The target was a two-component system response regulator from Thiotrichales.

Target sequence: MPDSLRFVIADDESHIRNLLEIMVSSIGYEVVGLAEDGKQALQMYTDLQPDVLLLDINMPNMSGVDVLHEVITMNPSAIVIMLTSLNSLDIVRQCLGGGAKQYILKDNSIDNMRTILEEAILKNITAELL

Starting nanobody, numbered sequentially along the chain: QVQLQESGGGLVQAGGSLRLSCAASGNVSNIKASGWYRQAPGKEREFVAGILPVGRAEYADSVKGRFTISRDNAKNTVYLQMNSLKPEDTAVYYCAVLLRLGAYTSGSKTYWGQGTQVTVSS

The predicted pose of the binder on its target:
Amino acid sequence: MPDSLRFVIADDESHIRNLLEIMVSSIGYEVVGLAEDGKQALQMYTDLQPDVLLLDINMPNMSGVDVLHEVITMNPSAIVIMLTSLNSLDIVRQCLGGGAKQYILKDNSIDNMRTILEEAILKNITAELL
Amino acid sequence: QVQLQESGGGLVQAGGSLRLSCAASGNVSNIKASGWYRQAPGKEREFVAGILPVGRAEYADSVKGRFTISRDNAKNTVYLQMNSLKPEDTAVYYCAVLLRLGAYTSGSKTYWGQGTQVTVSS
């Protein structure tokens, strides 16, 4: 049987976590953790060892930027895809420079989010083949 | 932990077609991705096509529209259909899989087949 990629989704809004969980599962991947804040996200990353972390930037008690830094420090090859609302573009640029592989705007249609996610996964997983 | 067997290579005239197969055995439940690479004499190995278990595929620009990668999960086999072959497609073609190393690690390793020769004559 083919392997299922394993995801942790971190976002402080429950409707966003639920939407993304449905989307990831509909592609055929497994959601192994749902984190409500940055401390949970970091703990779940360590404990569950996911293939992909979907990571909200604007979390109130530990920012996604700080989580990204810790995850990349632990695993420079980590596949972290940032989740953002529109007016955080400067922070998104910083996150990409800090090791994030892609970003997704949370106001995109579900089809557009799916496309961006699938392209990011394909590129980063096939790069590991080299 | 996984063994790959390529087949389907050979000699073909320009404009012809070949279908390569890559049969995987062993620990096939942990394959994160599969792909085809090629290496011509005196050149570096280059990416041809890759496919994820969910079916999404990527191609090198040089083969888009001519080559198609596909998979048969029941047979643990990946195929490369090569149409409109050109002399510059002449190479040894390698199957590769990216294998997860364990249930509680994101670590992965690439396994390679031994290769199959494709020769396209003008």
């Amino acid at each position: 049987m083919p392997d299922s990629l394993r995801f942790v989704i971190a976002d402080d809004e429950s409707h966003i976590r639920n939407l993304l969980e449905i989307m990831v599962s509909s592609i055929g991947y497994e959601v192994v953790g749902l984190a409500e804040d940055g401390k949970q996200a970091l703990q779940m990353y360590t404990d569950l060892q996911p293939d992909v972390l979907l990571l909200d930037i604007n979390m109130p008690n530990m920012s996604g930027v700080d989580v990204l830094h810790e995850v990349i420090t632990m695993n420079p090859s980590a596949i972290v895809i940032m989740l953002t609302s529109l007016n955080s573009l400067d922070i998104v640029r910083q996150c990409l420079g800090g090791g994030a592989k892609q970003y997704i705007l949370k106001d995109n249609s579900i089809d557009n989010m799916r496309t961006i996610l699938e392209e990011a996964i394909l590129k980063n997983i096939t790069a590991e083949l080299l | 932990q996984v063994q790959l067997q390529e087949s389907g290579g050979g000699l073909v005239q320009a404009g012809g077609s070949l279908r390569l197969s890559c049969a995987a055995s062993g620990n096939v439940s942990n394959i994160k991705a599969s792909g085809w690479y090629r290496q011509a004499p005196g050149k570096e190995r280059e990416f041809v096509a890759g496919i994820l278990p969910v079916g999404r595929a990527e191609y090198a620009d040089s083969v888009k529209g001519r080559f198609t990668i596909s998979r048969d999960n029941a047979k643990n086999t990946v195929y490369l259909q090569m149409n409109s072959l050109k002399p510059e497609d002449t190479a040894v073609y390698y199957c590769a899989v990216l294998l997860r190393l364990g249930a509680y690690t994101s670590g992965s390793k690439t396994y390679w087949g031994q290769g199959t020769q494709v020769t396209v004559s003008s």

All complexes were modeled, so the structures and binding outcomes are predictions and not measurements.

The first mutant, T to V at position 105 in CDR3, was expected to hurt binding relative to the starting design, the initial reference. Threonine had only grazed target Q49. Valine, similar in shape but without a hydroxyl, lay against target M74 instead, and the backbone hydrogen bond between binder S29 and target D3 disappeared. The new hydrophobic contact apparently did not repay that loss.

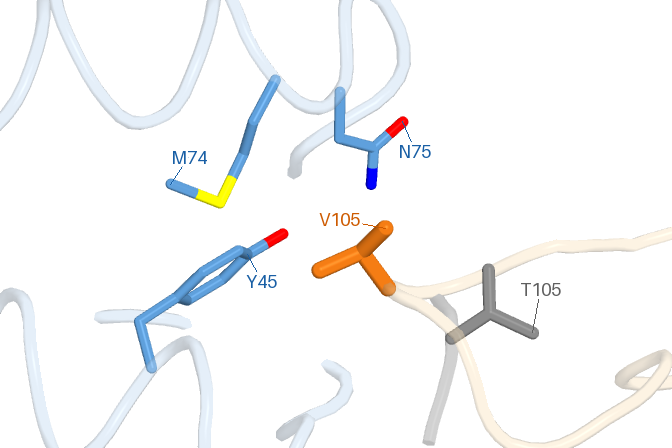
T to V at position 105 near target Y45, M74 and N75, with the old binder laid onto the new pose, the old side chain gray, the new one orange and target residues blue. These views use one predicted model apiece and draw its polar contacts as dashes; the text follows the consensus of the predictions, so the two can differ.

Combining P to L at position 53 in CDR2 with T to D at position 110 in CDR3 was expected to hurt badly. Binder P53 had been at the margin of target D3, while T110 had hydrogen-bonded to the backbone of target E128 and L129 and rested against L129. The mutant could not be placed reliably. Losing proline's rigidity or bringing a carboxylate near E128 could each have been responsible.

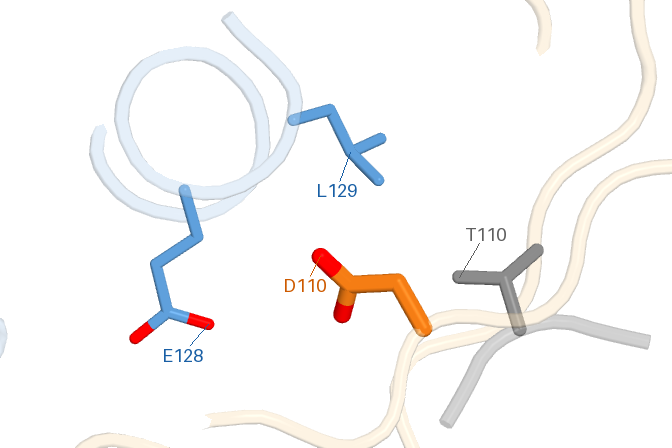
T to D at position 110, with target E128 and L129.

G to L at position 35 in CDR1 gave a mutant far inferior by the score. The glycine had made minimal contact with target L129, and with leucine the model found no dependable binding mode. Although leucine suits a hydrophobic neighbor chemically, there was probably no room for it.

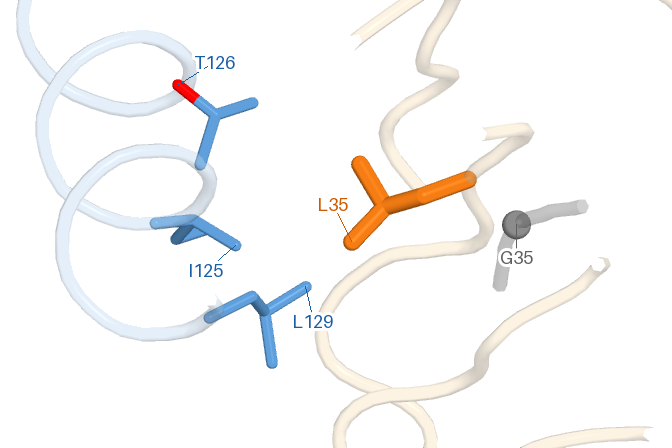
G to L at position 35, with target I125, T126 and L129.

The next mutant carried S to Y at position 34 in CDR1 and P to N at position 53, and was expected to hurt greatly. The original residues had only brushed target L129 and D3, respectively, yet the modeled complex became uncertain. A bulky ring near L129 or a looser CDR2 might explain this, but the two were not tested separately.

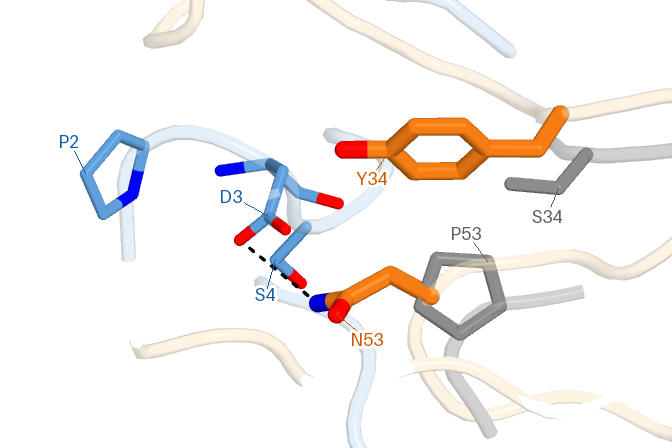
P to N at position 53 and S to Y at position 34, with target P2, D3 and S4.

A large drop in the score followed L to R at position 52 in CDR2. Leucine had nestled against L122 and I125 on a target helix, and the arginine mutant had no trustworthy placement. That hydrophobic patch plausibly needed a compact nonpolar partner, which a long, charged side chain could not supply.

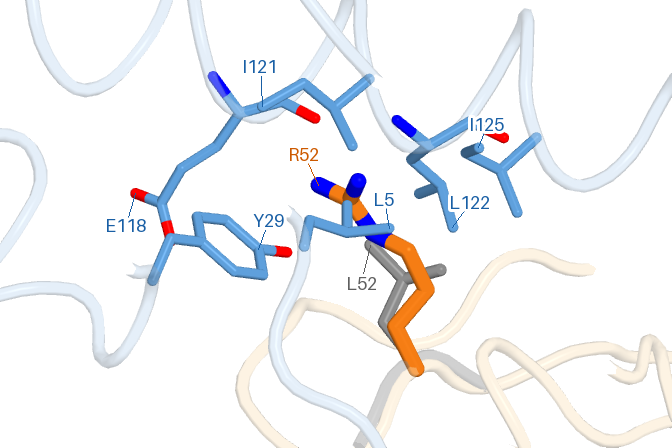
L to R at position 52, laid onto the earlier design's pose, with target Y29, L122 and I125 among the residues drawn.

S to I at position 29 in CDR1, together with T to Y at position 110, was expected to hurt severely. Binder S29 had formed a backbone hydrogen bond with target D3, and T110 had held target E128 and L129. Both sites received bulkier residues, and the binding geometry was left unresolved, so neither substitution could be singled out.

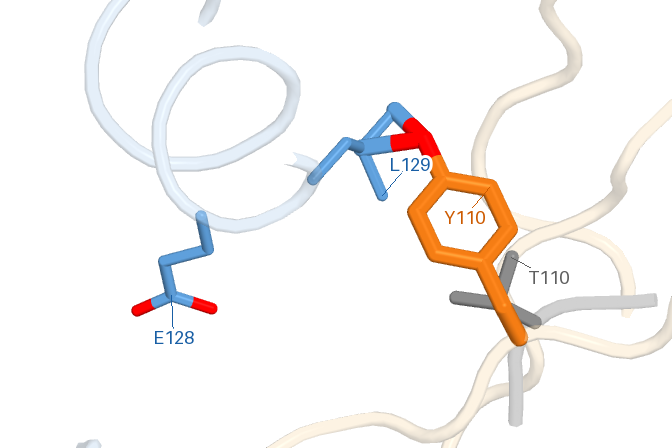
T to Y at position 110, with target E128 and L129.

On its own, T to N at position 110 was inferior by the score. Asparagine retained the contact with target L129 and the hydrogen bond to its backbone, but lost the bond to the E128 backbone. Threonine's short, branched side chain seemed to fit this end of the target better.

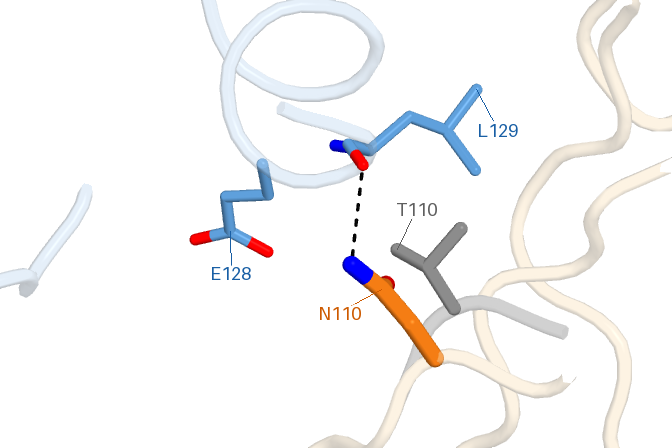
T to N at position 110, with target E128 and L129.

N to K at position 30 in CDR1 was expected to make little difference. Lysine, like asparagine, only skimmed target D3 and formed no salt bridge with it. A hydrogen bond appeared between binder T105 and target Q49, but the reference stayed unchanged.

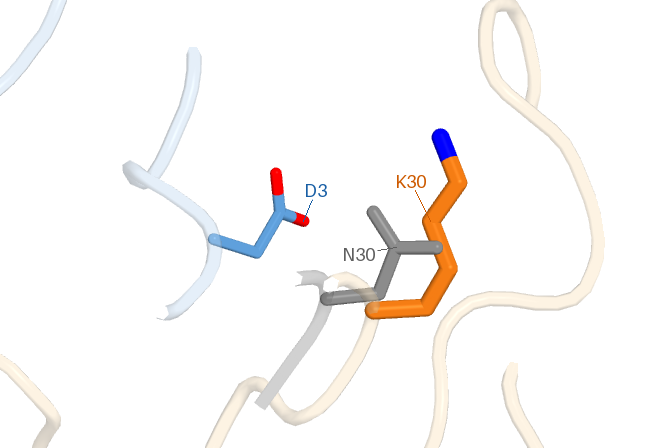
N to K at position 30, with target D3.

With Y to R at position 104 in CDR3, the mutant was far superior by the score and became the reference. Tyrosine had lightly contacted target Q49, and arginine was similarly peripheral to target R6, L48 and Q49, so its own contacts did not explain the gain.

Elsewhere, binder T105 hydrogen-bonded to target Q49, the binder I31 backbone bonded to target D3, and binder R56 settled against target L122. The bond from binder S29 to D3 and the contact of binder N73 with target P2 were lost. The benefit may have come from a small resettling of the whole interface.

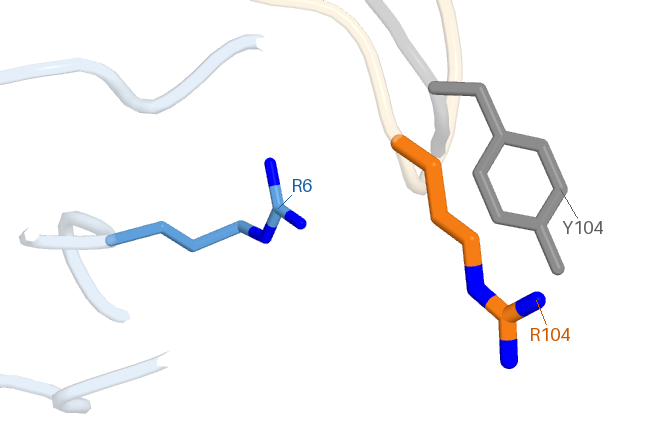
Y to R at position 104, with target R6.

Two CDR2 substitutions, V to I at position 54 and R to D at position 56, were together expected to help, and both were carried forward. Valine had touched target G28 and Y29, whereas isoleucine touched only Y29. Aspartate kept arginine's contact with target L122, but replaced a salt bridge to target E118 with a nearby like charge. Binder I31 also lost its bond to target D3, and binder K32 its contact with target L5.

These contacts did not account for the improvement, and neither substitution could take the credit alone. The salt bridge to E118 was evidently dispensable in this combination.

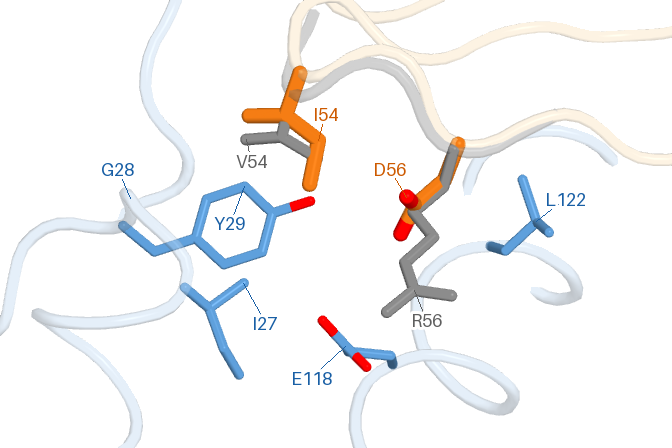
V to I at position 54 and R to D at position 56, with target G28, Y29, E118 and L122 among the residues drawn.

Pairing I to L at position 54 with L to T at position 98 in CDR3 produced a much inferior mutant by the score. Binder I54 had leaned on target Y29, and L98 on target E128 and L129. No reliable complex emerged. The smaller, more polar threonine may have left L129 poorly covered, although the altered branching at position 54 could also have mattered.

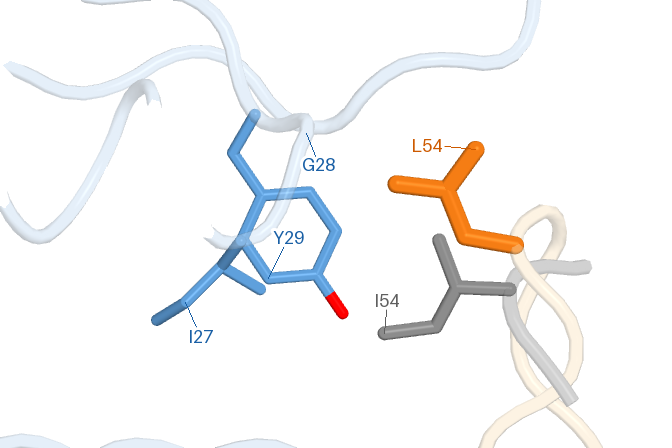
I to L at position 54, with target I27, G28 and Y29.

N to R at position 30 was expected to help, and this mutant became the reference. Arginine remained on the fringe of target D3, just as asparagine had, so the contacts offered no explanation. Simple charge attraction was doubtful, since lysine had made no difference in an earlier background.

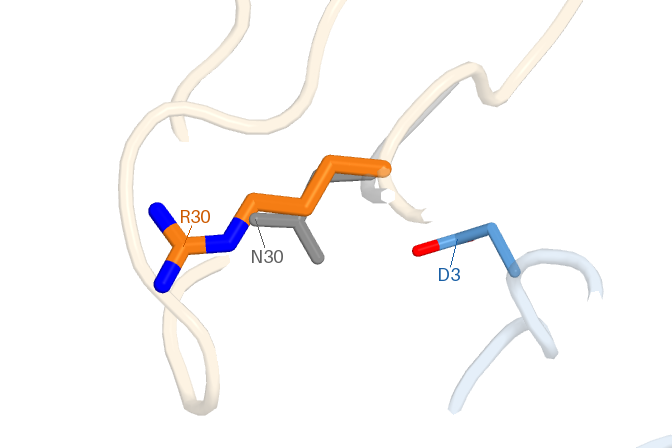
N to R at position 30, with target D3.

R to W at position 100 in CDR3 was expected to hurt. Arginine had formed salt bridges with target D3 and D51, and tryptophan gave these up to lie against target Q49. Binder R30 gained a hydrogen bond to the target S4 backbone but also came against the like-charged target R6. Binder S29 lost its bond to D3, which had returned in the reference, T105 lost its bond to Q49, and D56 lost contact with target L122. The two acidic target residues appeared to favor a positive partner over an aromatic one.

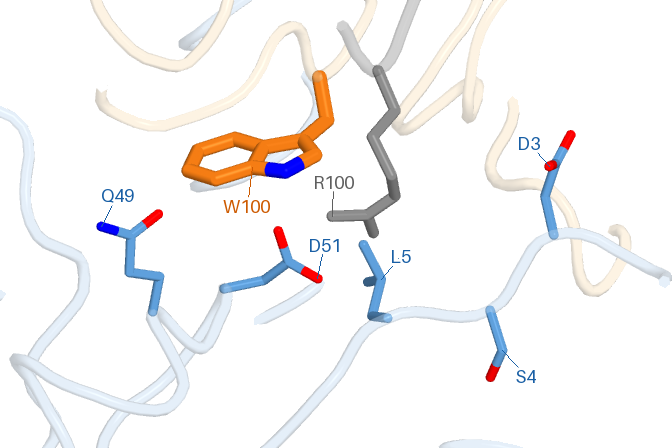
R to W at position 100, with target D3, Q49 and D51 among the residues drawn.

The score was essentially unmoved by R to S at position 30, and arginine was retained. Both residues made only glancing contact with target D3. That a small neutral residue did about as well argued further against a need for positive charge here.

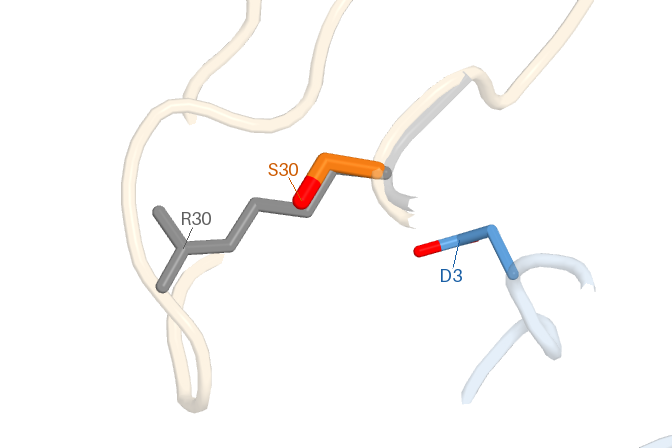
R to S at position 30, with target D3.

G to R at position 50 in CDR2 was expected to hurt substantially. Glycine had scarcely reached target T126. Arginine hydrogen-bonded to both its side chain and backbone and pressed against T126 and L129, while binder L52 also gained contact with T126. The added contacts did not explain the decline, but the cost of crowding a large charged group beside L129 may have outweighed them.

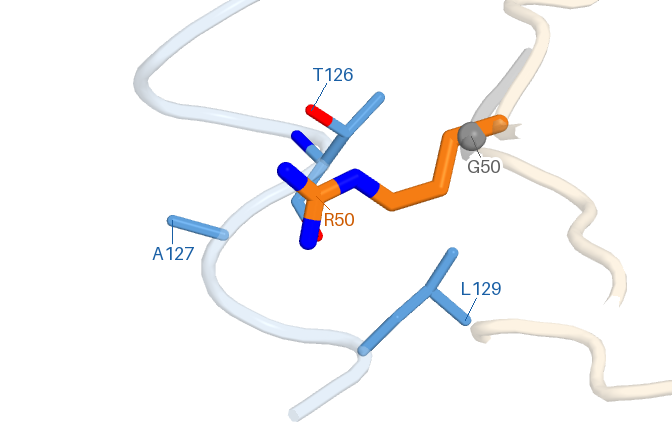
G to R at position 50, with target T126, A127 and L129.

G to Y at position 35 left the mutant far inferior by the score. In place of glycine's faint contact with target L129, tyrosine gave no credible arrangement of the two chains. As with leucine, the likely cause was too much bulk in a tight space.

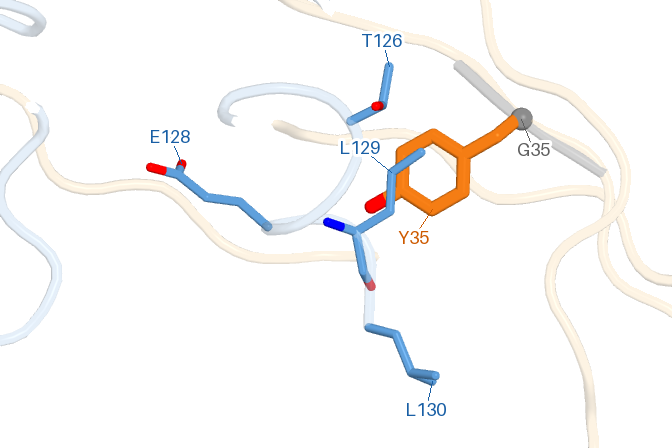
G to Y at position 35, laid onto the earlier design's pose, with target T126, E128, L129 and L130.

For A to R at position 33 in CDR1, the substitution was expected to hurt heavily. Alanine's methyl group had sat against target L129, and with arginine the binder's position became uncertain. A long, charged residue was presumably a poor match for this close hydrophobic contact.

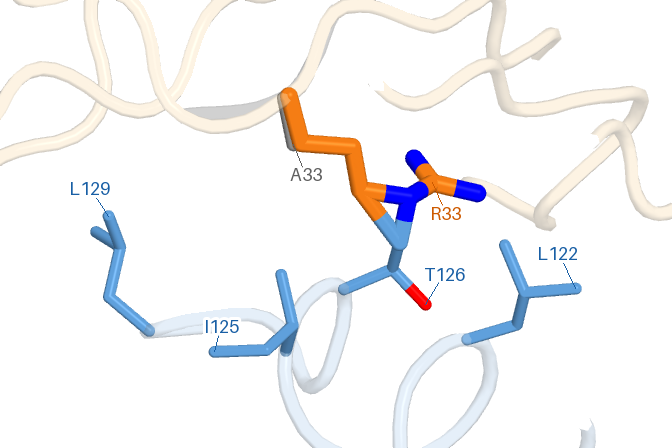
A to R at position 33, with target L122, I125, T126 and L129.

A mutant with L to F at position 52 and S to M at position 108 in CDR3 was markedly inferior by the score. Binder L52 had fitted against target L122 and I125, whereas S108 had hardly met target E128. The complex could not be modeled with confidence. Alongside the arginine result, this suggested that position 52 was sensitive to size and shape, though methionine may have contributed.

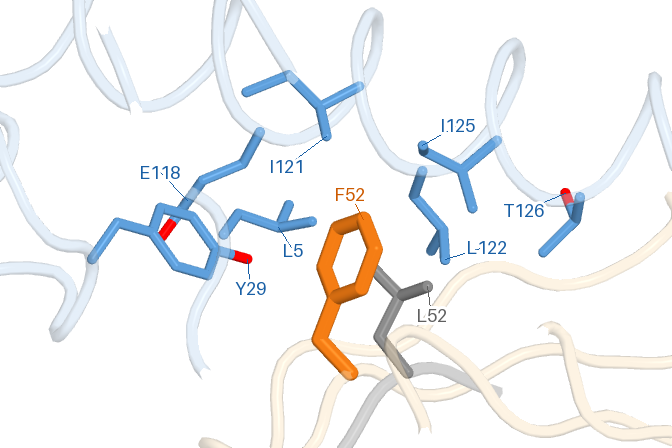
L to F at position 52, with target Y29, L122 and I125 among the residues drawn.

The best design overall carried N to R at position 30, V to I at position 54, R to D at position 56 and Y to R at position 104. It was far superior to the start by the score, and its interface was predicted with confidence.

Final sequence: QVQLQESGGGLVQAGGSLRLSCAASGNVSRIKASGWYRQAPGKEREFVAGILPIGDAEYADSVKGRFTISRDNAKNTVYLQMNSLKPEDTAVYYCAVLLRLGARTSGSKTYWGQGTQVTVSS

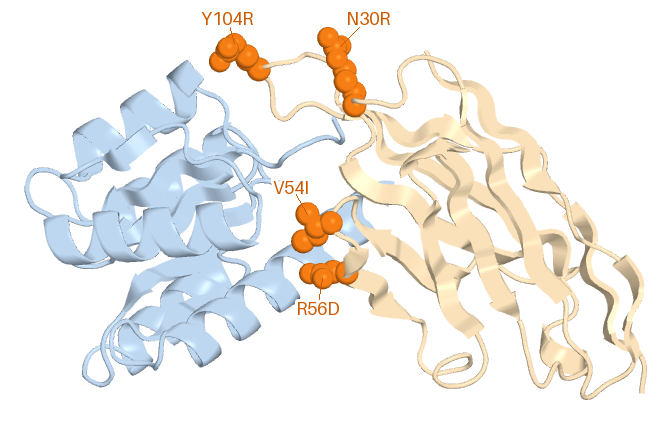
The final complex, with the target pale blue, the binder pale orange and the side chains that differ from the start as orange spheres.

The predictions favored a close, largely hydrophobic fit around the target's C-terminal end. Binder A33, Y37, L98 and T110 surrounded target L129, with T110 also bonding to its backbone, and binder Y37 and W112 covered target L130. Leucine at binder position 52 suited target L122 and I125, while nonpolar I54 met target Y29.

The acidic target residues were best served by positive partners, with binder R100 bridging D3 and D51 and binder K32 bridging D51 and E128. Hydrogen bonds ran from binder S29 to target D3, E58 to target T126, and T105 to target Q49. At the rim, arginine was favored over tyrosine at binder position 104 despite neighboring target R6, and position 30 accepted either arginine or serine.

The predictions disfavored large side chains at binder positions 33, 35 and 50, arginine at 52, tryptophan at 100, and the tested replacements of threonine at 105 and 110. Small residues near target L129 were best left small, even where a larger one offered more contacts.